Substitutions in a minibinder against an N-acetyltransferase domain-containing protein

Target sequence: MLFQKGQLLVRYVIKNDASIISKWLTNPEVLQYYEGRDNPQSVEKVLAHFIHNPNSNEKRCLVEFDEIPIGYIQMYPVDSEWKALYGYEESQNVWGMDQFIGEPIFWGKGIGTKLVQAAITYIMENLGAEAIAMDPKVNNERAISCYEKCGFKKVKILKKHELHEGKLEDCWMVEYKQL

Starting binder sequence: VLAPYRGMRPESAEAVTKLMESGLLTRRERKILNRIAQGFPNAPAREIVDRFERLAGRKKMRRILGLD

Modelled complex:
């Protein structure tokens, strides 16, 4: 267990999570917001990408709500290229995160907001981050609204930042800092 | 060749496109590769792949592309 808040529990992914993650990442409703509908993730790909990936600096986690697997979150230290892009100094302790709720029945109920709030607390307090930077696509208005409710602020547009379904999309850089 | 990369050096556009369409990259790794492609559109394919391997912590990507 990495952290828990109320009904939410966040724990490292394990091999047995591969089937549920693959279920989520073969659902077009989920894929349109995360991997792209052109990038379904078989169990084999999930094992390679999310469970046995040799890049070990990411904290790859399963999200449970009342002990039910509902989603995924990853948290990672921002590398020097991304720090330069975002305008941070190399020495700053800056983290990023990406997350999704993989069961659409749980969407629109404030659960994503609670997850982001709990993750902010963990990253700032337990990982000692000076800032958290995220890069939602500009057209993902619901996610941006969620992050702003959690205290993130828009900093700048990242032009042609993410290849999604064959097209380069602009993204907002959004930032959380201790006040 | 994916449309966003058609302005790159041809062999580099092909390498980036092959990696992007391979199914071997995570979403975050695709962002890293896109950033390299935008920053170094005229670099040889081997240089782009070398930068990607270093920044993404990946190995043997050039072997998959036949750039040994």
């Amino acid at each position: 267990m990495l952290f828990q808040k109320g009904q939410l529990l966040v724990r490292y992914v394990i091999k047995n999570d591969a089937s549920i993650i693959s279920k989520w990442l073969t659902n077009p409703e989920v894929l349109q917001y995360y991997e792209g509908r052109d990038n379904p993730q078989s169990v084999e790909k999930v094992l390679a990408h999310f469970i046995h990936n040799p890049n070990s600096n990411e904290k790859r986690c399963l999200v449970e709500f009342d002990e039910i697997p509902i989603g995924y979150i990853q948290m990672y230290p921002v590398d020097s290229e991304w720090k330069a892009l975002y305008g941070y100094e190399e020495s700053q302790n800056v983290w990023g995160m990406d997350q999704f709720i993989g069961e659409p029945i749980f969407w629109g109920k404030g659960i994503g907001t609670k997850l982001v709030q709990a993750a902010i607390t963990y990253i700032m307090e337990n990982l000692g981050a000076e800032a958290i930077a995220m890069d939602p696509k500009v057209n993902n208005e619901r996610a941006i609204s969620c992050y702003e409710k959690c205290g993130f602020k828009k900093v700048k547009i990242l032009k042609k930042h993410e290849l999604h379904e064959g097209k380069l999309e602009d993204c907002w850089m959004v930032e959380y800092k201790q006040l | 060749v994916l449309a966003p990369y058609r302005g790159m050096r041809p062999e580099s556009a092909e390498a980036v496109t092959k990696l992007m369409e391979s199914g071997l990259l995570t979403r975050r790794e695709r962002k890293i590769l896109n950033r390299i492609a935008q920053g170094f559109p005229n670099a040889p394919a081997r240089e782009i792949v070398d930068r990607f391997e270093r920044l993404a912590g990946r190995k043997k990507m050039r072997r998959i592309l036949g750039l040994d």

Every structure and every effect on binding described here is predicted by computation, not measured.

1. In the starting binder, which serves as the first template, G57 lies in a loop and has no lasting contact with the target. What does G57E do? Prediction: The modelled interface improves. The new glutamate only grazes the target's N57, which hardly explains the gain. Replacing a flexible glycine may steady the loop. G57E is carried into the template.

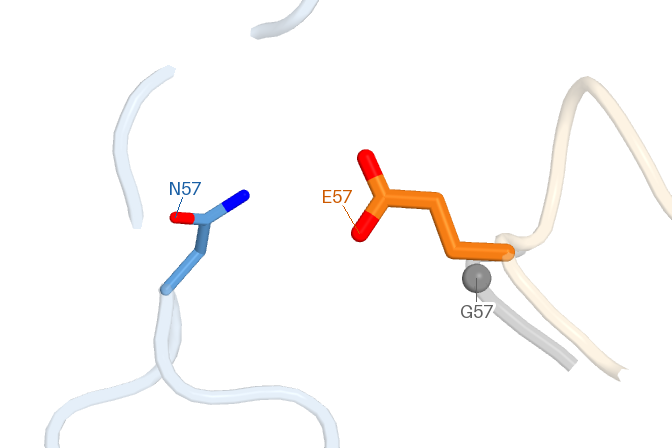
G57E near the target's N57, with the old side chain in gray, the new one in orange and target residues in blue. Here and below, any dashes link polar atoms that lie close in one sampled model; some don't hold up in repeat predictions, and the text doesn't count them.

2. The binder's N34, in helix 2, hydrogen-bonds to the target backbone at K160 and H161. How does the N34D mutant fare? Prediction: The substitution is predicted to be very harmful. The mutant cannot be placed on the target with confidence, so its contacts are unknown. Aspartate resembles asparagine in shape but lacks the amide NH2, and losing that hydrogen-bond donor is a plausible cause. The template keeps N34.

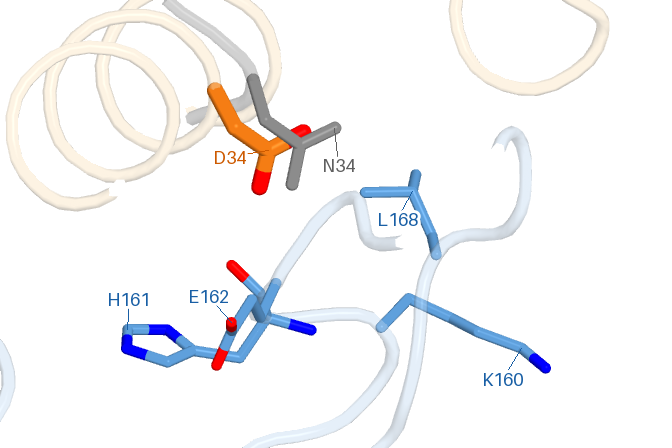
N34D with the target's K160, H161, E162 and L168.

3. The binder's L24 sits in the loop before helix 2, where its backbone hydrogen-bonds to the target's H49. What follows from L24E? Prediction: It is predicted to weaken binding. The backbone bond survives, so the contacts do not explain the decline. Glutamate may be costly to accommodate here, since it adds a charge without gaining a partner. L24 stays.

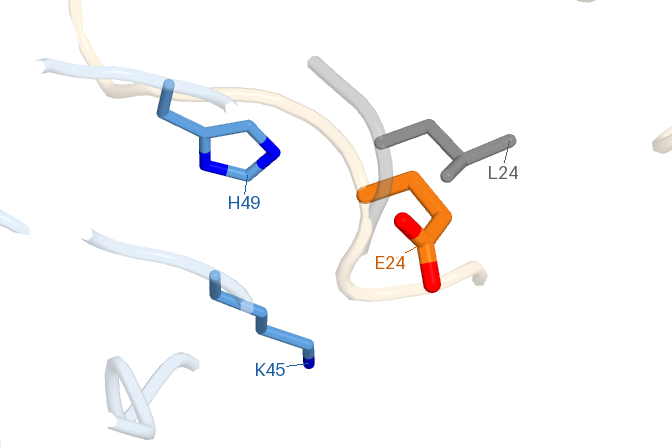
L24E with the target's K45 and H49.

4. E21, in the binder's first helix, makes no persistent contact with the target. What is the effect of E21Q? Prediction: Predicted affinity is higher. Glutamine makes no steady contact either, so any explanation is indirect. Removing a negative charge might suit the acidic patch that the binder faces, or might favor the binder's own fold. E21Q joins G57E in the template.

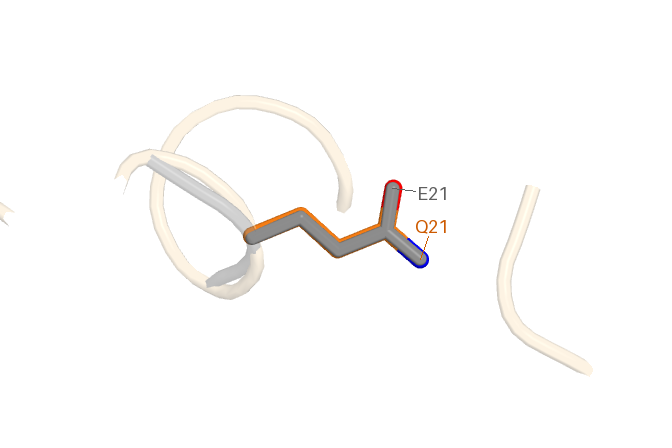
E21Q, with no target residue near enough to be drawn.

5. The binder's E53, in helix 3, also has no regular partner on the target. What happens with E53S? Prediction: It is predicted to impair binding. Serine likewise forms no lasting contact, but the interface shifts elsewhere. The binder's I32 loses its packing against the target's W82, while binder R27 gains a backbone hydrogen bond with target E35, and binder E57 meets target N55 and the backbone of S56. Serine favors helices less than glutamate does and may unsettle helix 3. Removing a negative charge is evidently no general recipe, and E53 is retained.

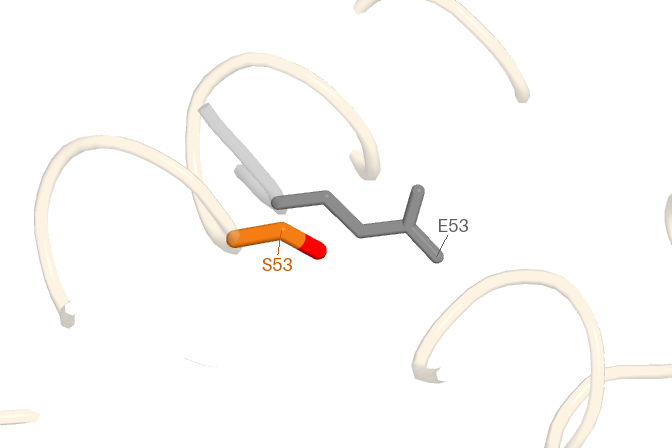
E53S, with no target residue close enough to show.

6. I32, in helix 2 of the binder, rests against the target's W82. How does I32Y change the picture? Prediction: The substitution is predicted to be helpful. Tyrosine maintains the contact with W82 and also reaches the target's D79, lying against it and forming a hydrogen bond. A ring with a polar tip seems well suited to a spot where a tryptophan adjoins a carboxylate. The template now carries E21Q/I32Y/G57E.

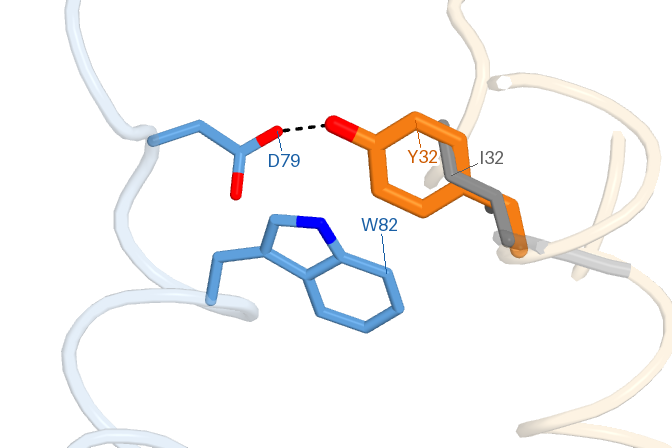
I32Y with the target's D79 and W82.

7. The binder's K31, in helix 2, lies along the target's W82 and E162 and forms salt bridges with D135 and E162. What does K31N do? Prediction: The modelled interface deteriorates. Asparagine still touches W82 and E162, but the salt bridges are gone. The binder's R27 picks up the pairing with D135 and gives up its hydrogen bond to the backbone of target Y34, while binder R30 gains one to the backbone of target E35. These adjustments apparently cannot replace a long, positive side chain among acidic residues. K31 remains.

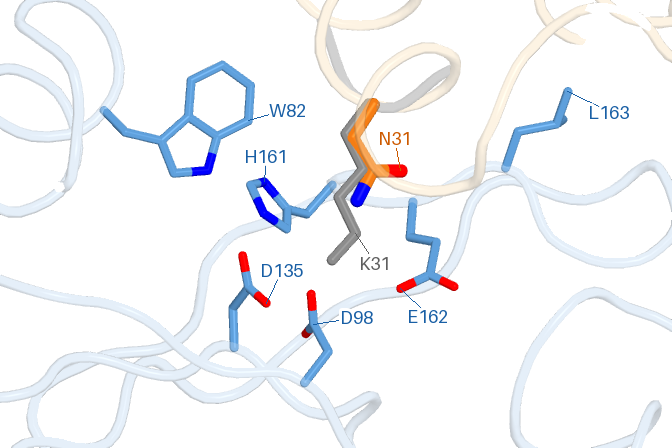
K31N with the target's W82, D98, D135, H161, E162 and L163.

8. L55, in the binder's third helix, leans on the target's E81. What is expected of L55M? Prediction: The substitution is predicted to be harmless, though it brings no clear gain. Methionine makes the same contact with E81, suggesting that either nonpolar side chain can serve. The template keeps leucine.

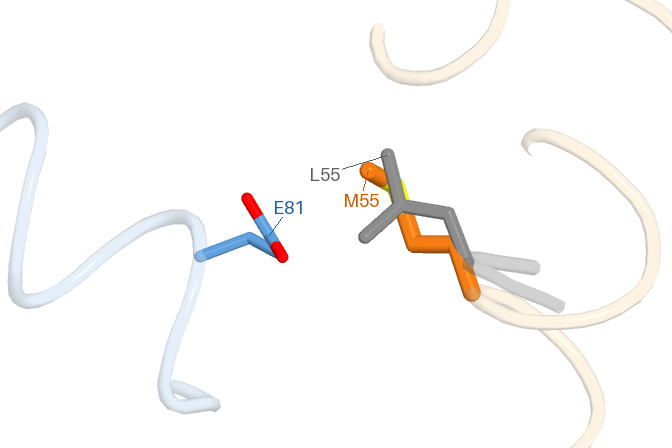
L55M beside the target's E81.

9. The template's Y32 hydrogen-bonds to the target's D79 and sits against both D79 and W82. How does Y32K compare? Prediction: Predicted affinity is about the same. Lysine forms a salt bridge with D79 and still contacts W82. Its hydrocarbon stem and charged tip probably do the jobs of tyrosine's ring and hydroxyl, so an aromatic residue seems not to be essential. Y32 stays in the template.

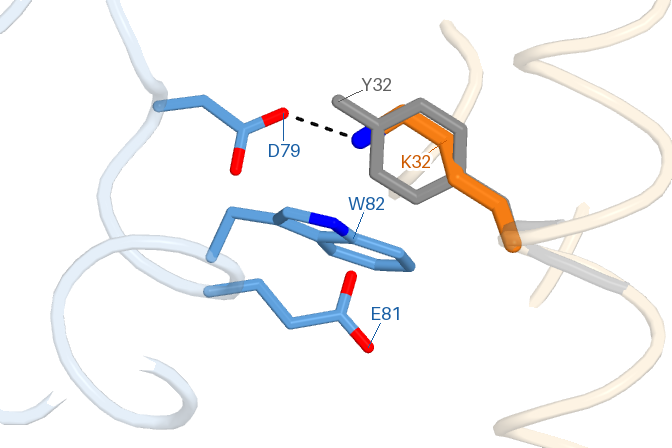
Y32K with the target's D79, E81 and W82.

10. In the current template, the binder's loop residue L24 only brushes the target's H49. What comes of L24A? Prediction: The modelled interface is essentially as good as before. Alanine hydrogen-bonds to H49 through its backbone, which needs no particular side chain. Leucine's bulk thus appears dispensable, and the trouble with L24E more likely came from adding glutamate than from removing leucine. L24A is not carried forward.

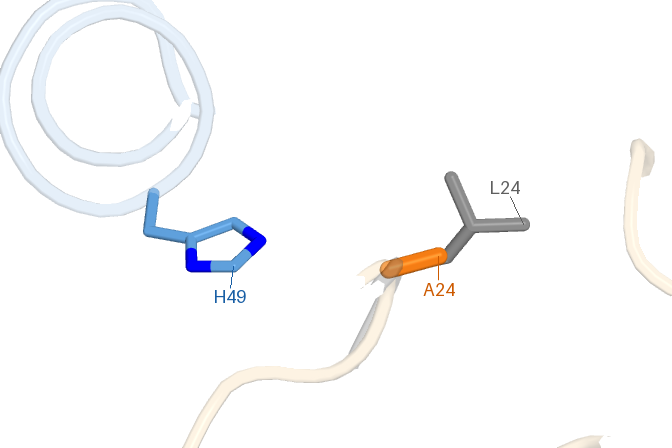
L24A beside the target's H49.

11. The binder's M20, in helix 1, nestles against the target's L163. What is the effect of M20I? Prediction: It is predicted to weaken binding. Isoleucine also touches L163, so the contacts alone give no reason. It branches close to the backbone and may fit less comfortably than the longer, more flexible methionine. M20 is retained.

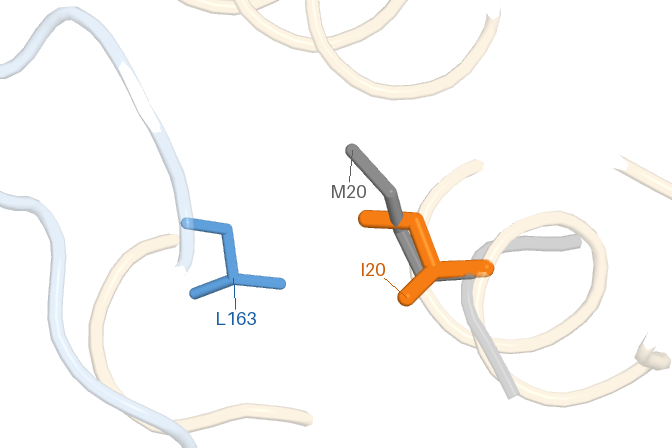
M20I beside the target's L163.

12. In the E21Q/I32Y/G57E template, the binder's N34 still hydrogen-bonds to the target backbone at K160 and H161. What does N34D do in this background? Prediction: Predicted affinity is again much lower. Aspartate loses those bonds and makes only glancing contact with the target's H161 and L168. Elsewhere, binder R30 gains a hydrogen bond to the backbone of target E35, and binder R35 no longer rests on target E81. The result supports the inference that this site needs a donor for backbone carbonyls, which would repel a carboxylate. N34 stays.

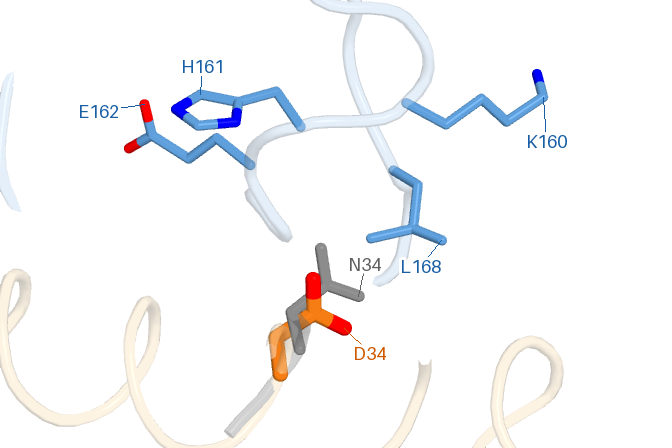
N34D in the updated template, with the target's K160, H161, E162 and L168.

13. R27, in helix 2 of the binder, lies against the target's Y34, hydrogen-bonds to its backbone and forms salt bridges with D98 and E162. It also sits near the target's positively charged K137. How does R27D fare? Prediction: It is predicted to impair binding severely. Aspartate loses arginine's interactions, touches the target's E35 and brings a negative charge close to E162. Binder R28 gains packing with target E58 and binder R30 bonds to the backbone of E35, while binder R35 loses its packing with target E81. Lost reach and reversed charge in an acidic site probably outweigh any relief from the repulsion with K137. The template keeps R27.

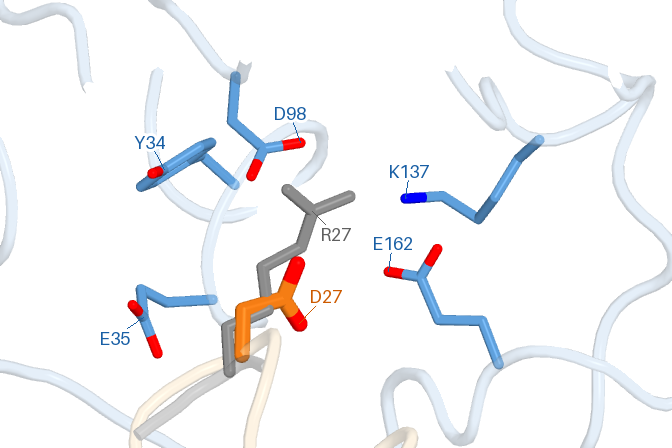
R27D with the target's Y34, E35, D98, K137 and E162.

14. The binder's N34 uses its amide to engage the target backbone at K160 and H161. What happens with N34H? Prediction: The modelled interface deteriorates sharply. Histidine keeps the hydrogen bond to K160 and meets the target's L168, but loses the bond to H161. Binder K31 also loses its salt bridge with target E162, and binder R35 its packing with target E81. New contacts from binder R28, R30 and E57 to target E58, E35 and N57, respectively, do not appear to compensate. Taken with N34D, this suggests that the site needs asparagine's compact shape as well as its donor. N34 is kept.

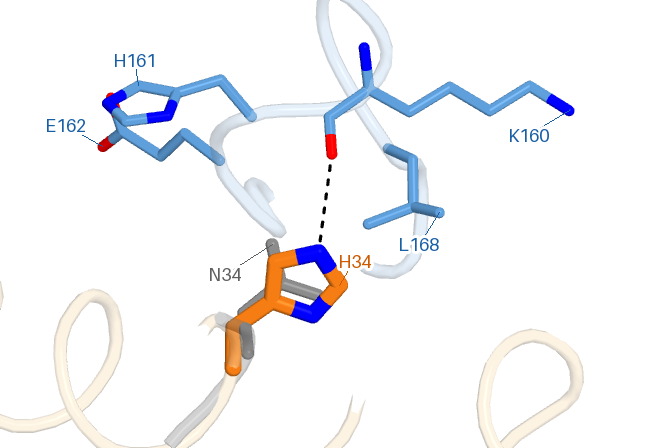
N34H with the target's K160, H161, E162 and L168.

15. The binder's Y32 contacts the target's W82 and D79, with a hydrogen bond to the latter. What does Y32F do? Prediction: The substitution is predicted to be harmful. Phenylalanine touches both residues but has no hydroxyl to offer D79. Binder R35 also loses its packing with W82, while binder R28 gains packing with target E58. Since tyrosine and lysine both outperform phenylalanine, and tyrosine outperforms isoleucine, a polar link to D79 is the likely advantage. Y32 remains.

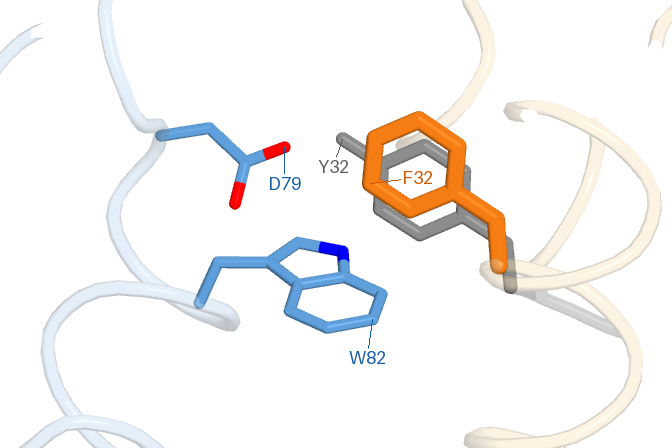
Y32F with the target's D79 and W82.

The best design overall is E21Q/I32Y/G57E. Its modelled interface is confident and far better than that of the starting binder.

Final binder sequence: VLAPYRGMRPESAEAVTKLMQSGLLTRRERKYLNRIAQGFPNAPAREIVDRFERLAERKKMRRILGLD

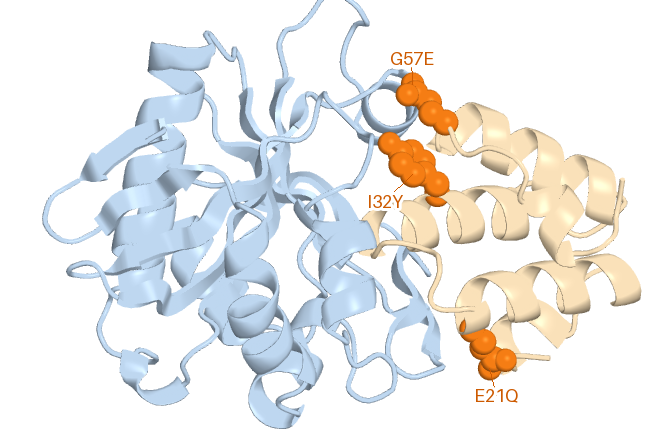
The whole final complex, with the target in pale blue, the binder in pale orange and the side chains that differ from the start as orange spheres.

The predictions favor a binder whose second helix presents long, positive side chains to the target's acidic residues: R27 for D98 and E162, and K31 for D135 and E162. Binder position 34 does best with asparagine, bonded to the target backbone at K160 and H161. Position 32 favors tyrosine or lysine, which can lie against target W82 while offering a polar group to D79. Binder R28, R30 and R35 add salt bridges to target E58, E35 and E81, though their importance is untested.

Around this core, the predictions favor methionine at binder position 20, against target L163, and accept leucine or methionine at 55 and leucine or alanine at 24. Q21 and E57 help for reasons the contacts leave unclear. The choices to avoid are aspartate at 27, aspartate or histidine at 34, asparagine at 31, a purely nonpolar residue at 32, glutamate at 24, isoleucine at 20 and serine at 53.